# Designing an antibody Fv against an actinomycete cyclophilin-like domain-containing protein

Target sequence: MRIQISIGGERLTATLSEGAAVRDLVAQLPVTVYMVDHGQFEKTGRLPSPLSREGQPDGADPDVGDVGYYAPGNDLVLYYGDQSYFPGIVILGRLDGDAAQRLARLDGPVRARVEARDD

Starting heavy and light chains, each numbered sequentially: VH: QVQLQQSGAELVRPGTSVKVSCKASGYTSTSEIIQWIKQRPGQGLEWIGVILLDISASDYNANFKGKATLTADKSSSIVYMQLSSLTSDDSAVYFCARGSPRPYSPLYYWGQGTTLTVSS VL: DVVMTQTPLSLPVSLGDQASISCSSSQSLLGSNGNNYLHWYLQKPGQSPKLLIYKASNRASGVPDRFSGSGSGTYFTLKISRVEAEDLGVYFCSQHYTYRFTFGGGTKLEIK

A model of the two together, with the target as the first chain:
């Protein structure tokens, strides 16, 4: 399953895995998410509705380029920096190509439009 | 008003285990992130670990892996810390603390502390 | 792990003096959002720590304006413009730049 993320004048794509969390995300698309940076690692913004954690481990250790979900905050997370394991993180998929580097260069709070992509 | 109420002081023998509690009240949500911090007498503060109350997921400082176990009872909003194989190095005041349900939050609220004395 | 180094370890003062406490980190605490993930806590004798300053320079609720925090990146300062008896205790800096936070060793503010 692929999605498009239009953010700060960039058009990024991501490839999502299988599972209940991804299905719940796709069911909400298209969405606009107001995203802010946390540290030098991620852009994060609240989703309209929570995602199921069914079949997911208690947490994850995100890598650069991961697309994640932080369950306690109900946040979509786009990782552009490396971070350690934290409980409550669900990995949904990966940003394609050089999208993480492009994401890292975007300044300040920014709106992201997320939509399903059927190629 | 948000409060963290900890269980009372413990006097225990080496080699045993102890379980201390931290009850959250003044409820705003079940999405609480509870941190545990150790302070030995006359020493600084040392982070033990974190537990997400809602999902009972936890993580630990490497120095406390195998020493501390964090658990939660979501229905009562109580978090527990079990310390095992106690030695005199475990004698300290132990705090639970919380902020917002965000990982980077400062710790706005602290429990009163639980004094643990491990006597030989 | 991010190492937090705090100086001095002990700071004897007279009431009414200005006090200054320094905290440094082994890596930058400045996020791309412009926030410094560095906090200050005060632990009065026999009490739990209380949040004093968050994100380097923001006073927590109820904290008098004689307390000010400054700094960015790897070096931070807490200042007290006129020390009062209620200000005595141990001051800790702390970072939440990573998911796992760490503390400075503490500075004891005491009457000389």
């Amino acid at each position: 399953m692929r999605i498009q993320i239009s953010i700060g004048g960039e058009r990024l794509t991501a490839t999502l895995s299988e599972g209940a969390a991804v299905r719940d995300l796709v069911a909400q698309l298209p969405v606009t998410v107001y995203m802010v940076d946390h540290g030098q690692f991620e852009k994060t913004g609240r989703l309209p509705s929570p995602l199921s954690r069914e079949g997911q481990p208690d947490g994850a250790d995100p890598d650069v380029g991961d697309v994640g979900y932080y369950a306690p905050g109900n946040d979509l997370v786009l990782y552009y920096g490396d971070q350690s394991y934290f409980p409550g993180i669900v990995i949904l998929g990966r940003l394609d190509g050089d999208a993480a580097q492009r994401l890292a260069r975007l300044d300040g709070p920014v709106r992201a439009r997320v939509e399903a992509r059927d190629d | 008003q948000v409060q963290l109420q900890q269980s009372g002081a413990e006097l225990v023998r080496p080699g045993t285990s102890v379980k201390v509690s931290c009850k959250a009240s003044g409820y705003t949500s079940t999405s609480e992130i509870i941190q545990w911090i150790k302070q030995r007498p006359g020493q600084g503060l040392e982070w033990i670990g974190v537990i997400l109350l809602d999902i009972s997921a936890s993580d630990y400082n490497a120095n406390f892996k195998g020493k501390a176990t964090l658990t939660a009872d979501k229905s009562s909003s109580i978090v527990y810390m079990q310390l095992s194989s106690l030695t005199s190095d475990d004698s300290a005041v132990y705090f639970c603390a919380r902020g917002s349900p965000r990982p980077y939050s400062p710790l706005y609220y602290w429990g009163q502390g639980t004094t643990l004395t491990v006597s030989s | 792990d991010v190492v937090m180094t705090q100086t001095p370890l002990s700071l004897p003062v007279s009431l009414g003096d200005q006090a200054s406490i320094s905290c440094s980190s082994s890596q930058s605490l400045l996020g791309s959002n412009g926030n410094n993930y560095l906090h200050w806590y005060l632990q009065k004798p026999g009490q739990s720590p209380k949040l004093l300053i968050y994100k380097a320079s923001n006073r927590a609720s109820g904290v008098p304006d004689r307390f000010s925090g400054s700094g960015s990146g790897t070096y931070f300062t807490l200042k007290i413009s006129r020390v009062e008896a209620e200000d005595l205790g141990v001051y800790f800096c702390s970072q939440h730049y990573t998911y796992r936070f760490t503390f400075g060793g503490g500075t004891k503010l005491e009457i000389k």

All structures and binding outcomes described here are computed rather than measured.

## Variant 1: light Y97M

Light Tyr97, in CDR-L3, hydrogen-bonds to target Gln40 and rests against Gln40 and Phe41. With Y97M, the binder is predicted to bind more tightly, and this variant becomes the current lead.

Met97 gives up that hydrogen bond but keeps the packing, reaches target Gly39 and bonds through its backbone to His38. Light Tyr37 also gains contact with His38. A flexible side chain may fit this stretch better than a rigid ring.

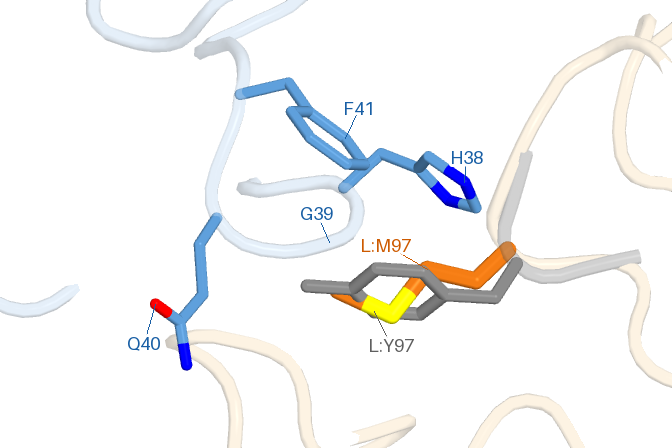
Light Y97M beside target His38, Gly39, Gln40 and Phe41, with the old side chain gray, the new one orange and target residues blue. Each close-up shows one of several predicted models, with close polar atoms joined by dashes; the text counts only contacts that most of the models share.

## Variant 2: heavy E32Y and I33L, light Y99R

Heavy Glu32 has no steady contact, heavy Ile33 grazes target Tyr70 and Phe86, and light Tyr99 lies against target Gln83, Ser84, Phe86 and Ile89. Carrying these replacements, the modelled complex appears less stable than the current lead.

No reliable pose emerges. A charge beside nonpolar Phe86 and Ile89 may be costly, although any of the replacements could contribute.

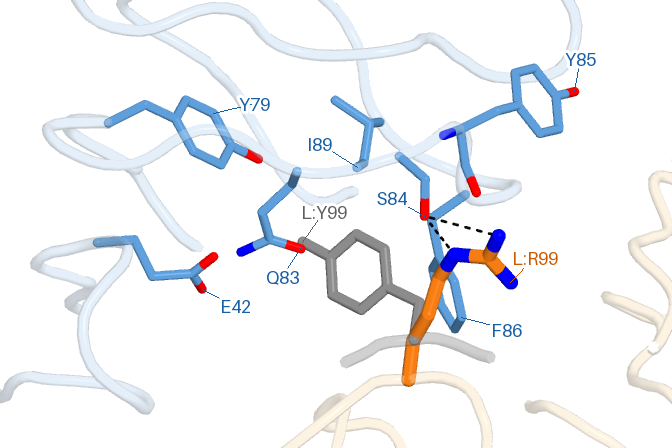
Light Y99R near target Gln83, Ser84, Phe86 and Ile89.

## Variant 3: heavy L52I, light Y99R

Heavy Leu52, in CDR-H2, touches target Pro72, Phe86 and Pro87. Its replacement accompanies arginine in place of light Tyr99, against the target's 83–89 segment. The predicted effect is a probable impairment.

The pose is again uncertain. Arg99 is common to both setbacks, but the different branching of isoleucine could also disturb packing.

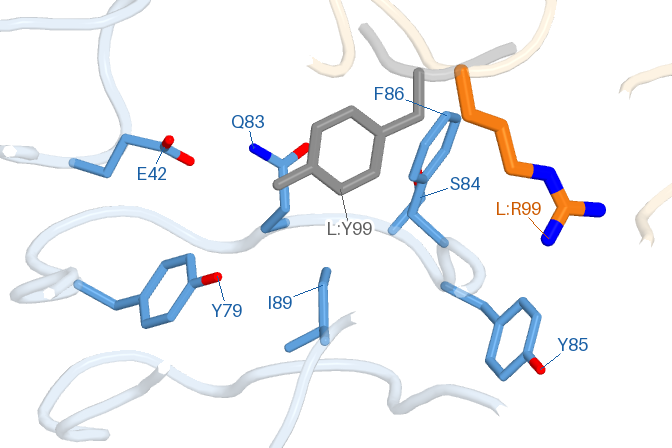
Light Y99R beside target Glu42, Phe86 and Ile89.

## Variant 4: light Y37L

Light Tyr37, in CDR-L1, sits against target His38 and Gly39. With Y37L, the binder is expected to bind far less tightly.

The model cannot place the binder reliably. This lone replacement suggests that hydrophobicity is not enough here: tyrosine's flat ring, reach or hydroxyl probably suits the backbone exposed at glycine.

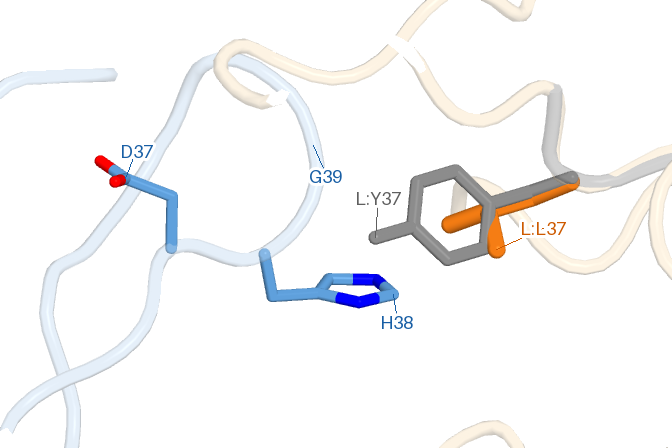
Light Y37L, overlaid on the earlier pose, with target Asp37, His38 and Gly39.

## Variant 5: heavy V50I and P101G, light Y37D

Heavy Val50 touches target Phe86 and Pro87, the backbone of heavy Pro101 bonds to target Tyr70, and light Tyr37 covers target His38 and Gly39. Carrying these replacements, the computed complex appears far less stable than the current lead.

Its geometry is unresolved. Losing Tyr37 could suffice, and glycine may also loosen CDR-H3.

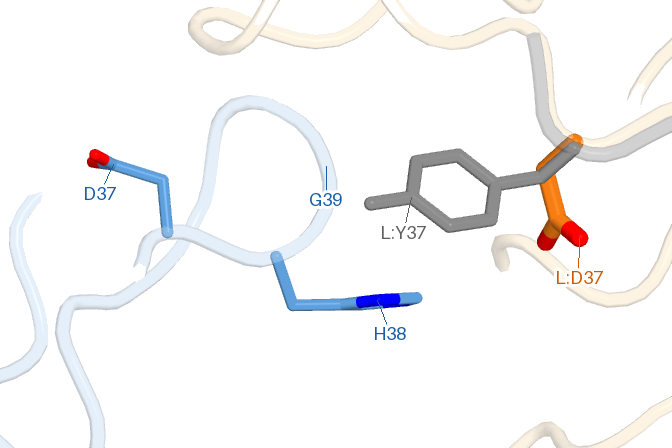
Light Y37D, overlaid on the earlier pose, with target Asp37, His38 and Gly39.

## Variant 6: heavy V50Y and Y104N, light L30H

Heavy Val50 meets target Phe86 and Pro87, heavy Tyr104 meets target His38, and the backbone of light Leu30 bonds to target Gln40. The prediction for this set is a severe impairment.

No dependable pose is found. Tyrosine may crowd valine's space while asparagine removes aromatic surface, but the effects cannot be separated.

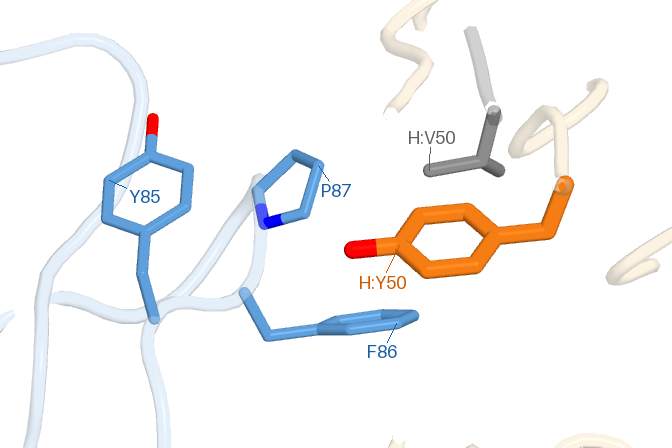
Heavy V50Y near target Tyr85, Phe86 and Pro87.

## Variant 7: heavy I33M and L52A

Heavy Ile33 brushes target Tyr70 and Phe86, while heavy Leu52 contacts Pro72, Phe86 and Pro87. With I33M and L52A, predicted binding is much weaker.

The binder's placement is uncertain. Alanine may leave a gap over these nonpolar rings, though Met33 could share the cost.

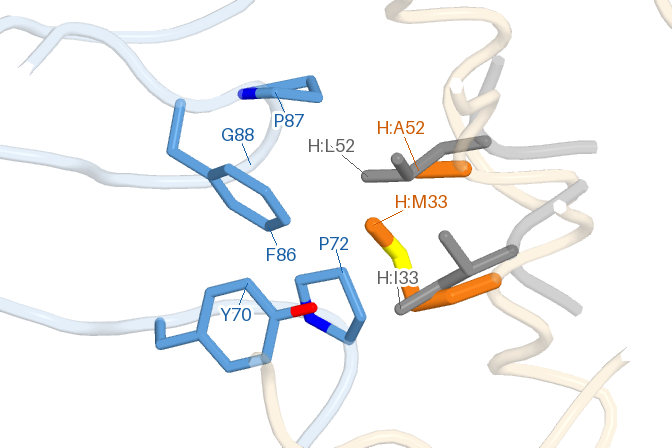
Heavy I33M and L52A near target Tyr70, Pro72, Phe86 and Pro87.

## Variant 8: heavy L52F, light Y37N and Y99R

Heavy Leu52 and light Tyr99 both touch target Phe86, and light Tyr37 lies against target His38 and Gly39. Carrying these replacements, the modelled complex appears far less stable than the current lead.

Without a trustworthy pose the cause stays open, although the loss of Tyr37 is already a predicted liability.

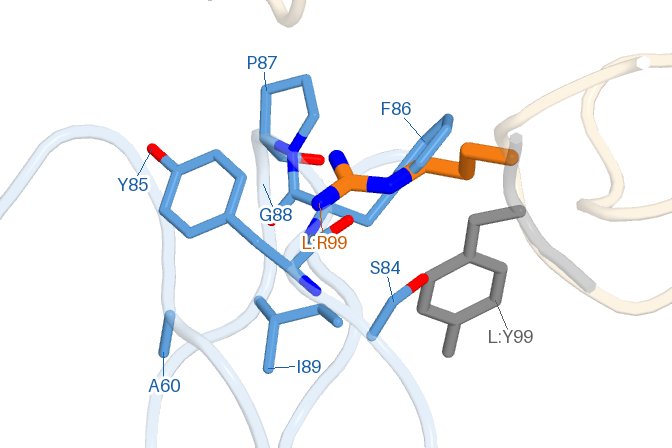
Light Y99R, overlaid on the earlier pose, near target Tyr85, Phe86 and Ile89.

## Variant 9: heavy I55L

Heavy Ile55 only skims target Arg53, Asp58 and Gly88. The computed effect of I55L is probably neutral, and the current lead stays.

Leu55 settles against target Arg53, and light Asn33 gains contact with target Asp37. This lightly engaged position seems to accept either isomer.

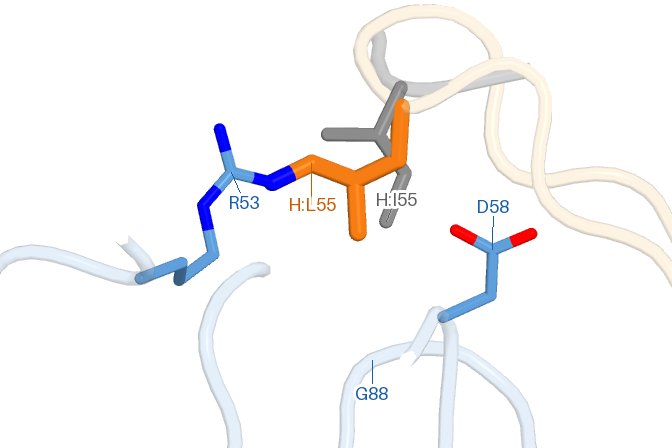
Heavy I55L near target Arg53, Asp58 and Gly88.

## Variant 10: heavy S31T, light Y37K and Y99V

Heavy Ser31 grazes target Pro72, light Tyr37 covers target His38 and Gly39, and light Tyr99 spans the target's 83–89 segment. With these replacements, the binder is predicted to bind far less tightly.

No clear pose results. Removing both light-chain rings plausibly strips away much of the packing.

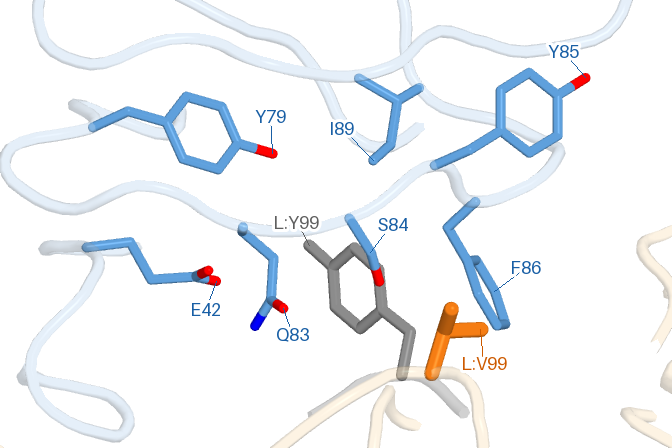
Light Y99V, overlaid on the earlier pose, near target Gln83, Phe86 and Ile89.

## Variant 11: heavy L52Q, D59E and Y104I

Heavy Leu52 contacts target Pro72, Phe86 and Pro87; heavy Asp59, target Tyr85 and Pro87; and heavy Tyr104, target His38. Carrying these replacements, the computed complex appears much less stable than the current lead.

The pose is unreliable. A polar amide may suit Leu52's nonpolar surroundings poorly, but no replacement is isolated.

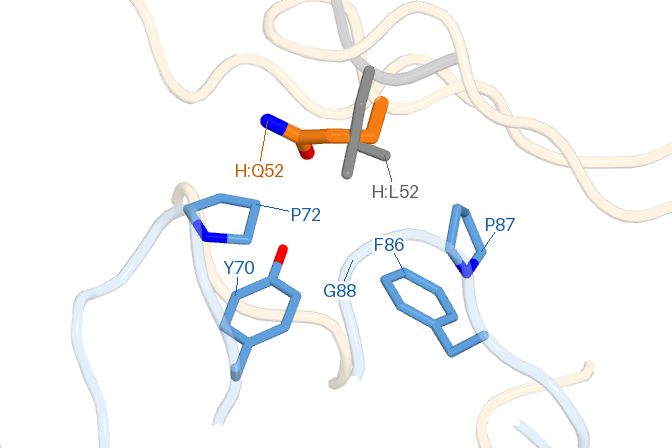
Heavy L52Q near target Pro72, Phe86 and Pro87.

## Variant 12: heavy I33V and R102Y

Heavy Ile33 lightly touches target Tyr70 and Phe86, and heavy Arg102 forms a salt bridge with target Asp75. The pair is predicted to be an improvement and gives the new current lead.

Val33 and heavy Pro101 now meet target Pro72, and Tyr102 rests against target His38. The salt bridge goes, as do heavy Leu52's contact with Phe86 and light Met97's bond to His38. The added packing may outweigh these losses, though neither replacement can be credited alone.

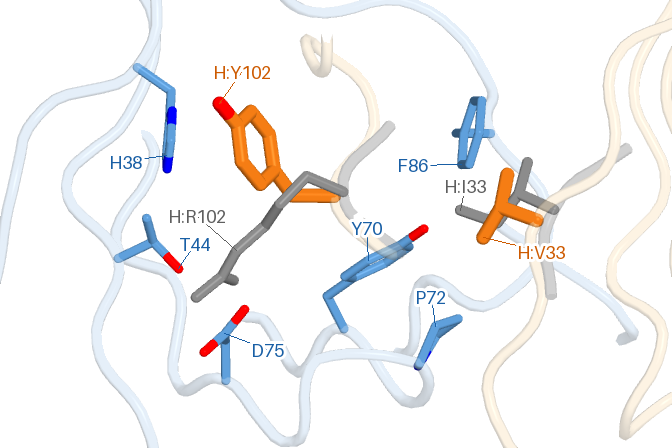
Heavy R102Y and I33V with target His38, Pro72 and Asp75.

## Variant 13: heavy A57Y and S58M

Heavy Ala57 sits against target Asp58, and heavy Ser58 skims target Tyr85 and Pro87. With A57Y and S58M, expected binding is far weaker.

The model finds no convincing arrangement. Enlarging both small residues may crowd CDR-H2 against the target.

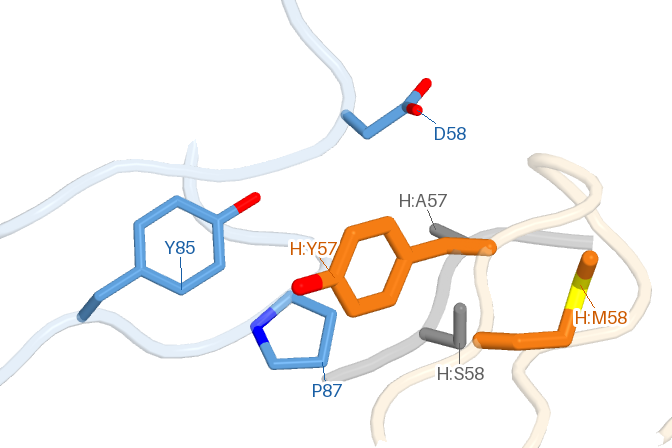
Heavy A57Y and S58M near target Asp58, Tyr85 and Pro87.

## Variant 14: light S32N

Light Ser32 touches target Asp37 and hydrogen-bonds to Tyr80 and, through both backbone and side chain, to the backbone of Gly39. Carrying S32N, the modelled complex appears more stable than the current lead and replaces it.

Asn32 loses the side-chain bond to Gly39, keeps the other contacts and reaches target Gln40. The larger amide probably fills this polar site more fully.

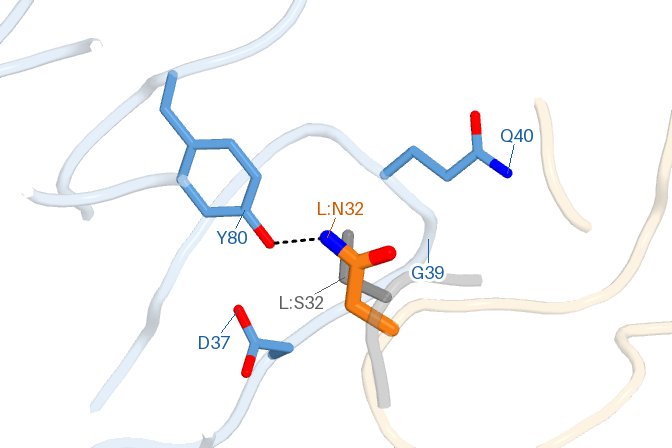
Light S32N with target Asp37, Gly39, Gln40 and Tyr80.

## Variant 15: heavy I55L and P101N, light Y99F

Heavy Ile55 touches target Arg53. Heavy Pro101 meets target Pro72 and bonds through its backbone to Tyr70. Light Tyr99 lies along target Gln83 through Phe86, and Ile89. The prediction is a probable improvement, and all three replacements enter the current lead.

The old contacts at these positions persist, and Asn101 adds a hydrogen bond to the backbone of target Pro72, while light Tyr37 loses one to His38. I55L was about neutral earlier, so the gain plausibly comes from the new bond, the less polar ring at light 99, or both.

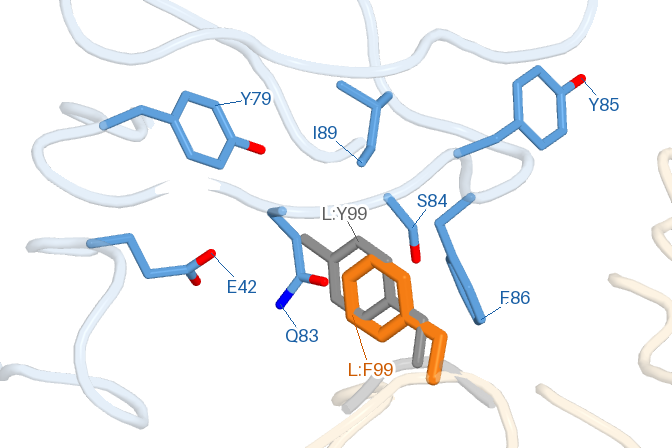
Light Y99F with target Gln83, Ser84, Tyr85, Phe86 and Ile89.

## Variant 16: heavy V33G, light Y37R

Heavy Val33 brushes target Tyr70, Pro72 and Phe86. Light Tyr37 rests on target Gly39 and bonds to its backbone. With V33G and Y37R, the binder is predicted to bind far less tightly.

The pose becomes uncertain, as in every variant lacking Tyr37. Glycine may additionally leave a cavity.

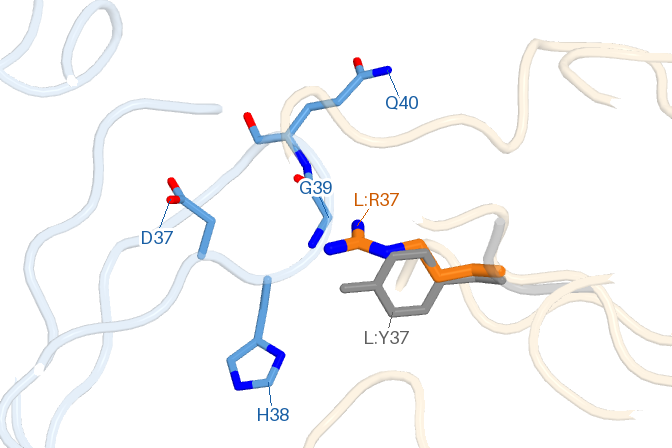
Light Y37R, overlaid on the earlier pose, with target His38, Gly39 and Gln40.

## Variant 17: light N32S and F99R

Light Asn32 engages target Asp37, Gly39, Gln40 and Tyr80, while light Phe99 covers target Gln83 through Phe86, and Ile89. Carrying N32S and F99R, the computed complex appears far less stable than the current lead.

Ser32 regains its side-chain bond to Gly39 but loses Asp37 and Gln40. Arg99 forms a salt bridge with target Glu42 and bonds to the Ser84 backbone, yet leaves Tyr85 and Ile89. These polar gains apparently cannot repay the lost packing, although reversing S32N probably contributes too.

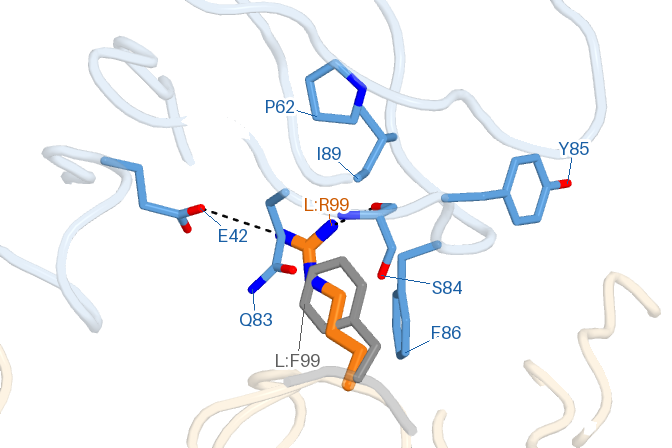
Light F99R with target Glu42, Ser84, Tyr85, Phe86 and Ile89.

## What the target favors

The best design is variant 15, predicted with a confident interface to bind far better than the start. It carries heavy I33V, I55L, P101N and R102Y, and light S32N, Y97M and Y99F.

Final sequences: VH: QVQLQQSGAELVRPGTSVKVSCKASGYTSTSEVIQWIKQRPGQGLEWIGVILLDLSASDYNANFKGKATLTADKSSSIVYMQLSSLTSDDSAVYFCARGSNYPYSPLYYWGQGTTLTVSS VL: DVVMTQTPLSLPVSLGDQASISCSSSQSLLGNNGNNYLHWYLQKPGQSPKLLIYKASNRASGVPDRFSGSGSGTYFTLKISRVEAEDLGVYFCSQHMTFRFTFGGGTKLEIK

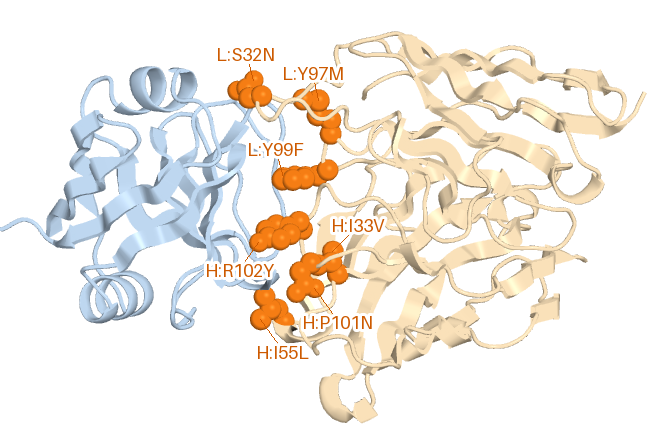
The final complex, with the target pale blue, the binder pale orange and side chains that differ from the start as orange spheres.

Along target residues 37–41, the predictions favor tyrosine at light 37 against Gly39, asparagine at light 32 for hydrogen bonding and fit, and flexible methionine at light 97. Lone replacements support each choice.

Around target Phe86, Pro87 and Ile89, they favor an aromatic ring at light 99 and retention of aliphatic heavy Val50 and Leu52. In heavy CDR-H3, they favor Asn101 bonding near target Pro72, Tyr102 beside Asp75, and Tyr104 against His38, Phe41 and Glu42. This evidence is less direct, because these positions changed only in combinations. Heavy 55 accepts leucine or isoleucine.

The predictions argue against replacing light Tyr37, enlarging heavy 57 and 58 together, or putting arginine at light 99. Overall, they favor close packing supported by hydrogen bonds over salt bridges gained at its expense.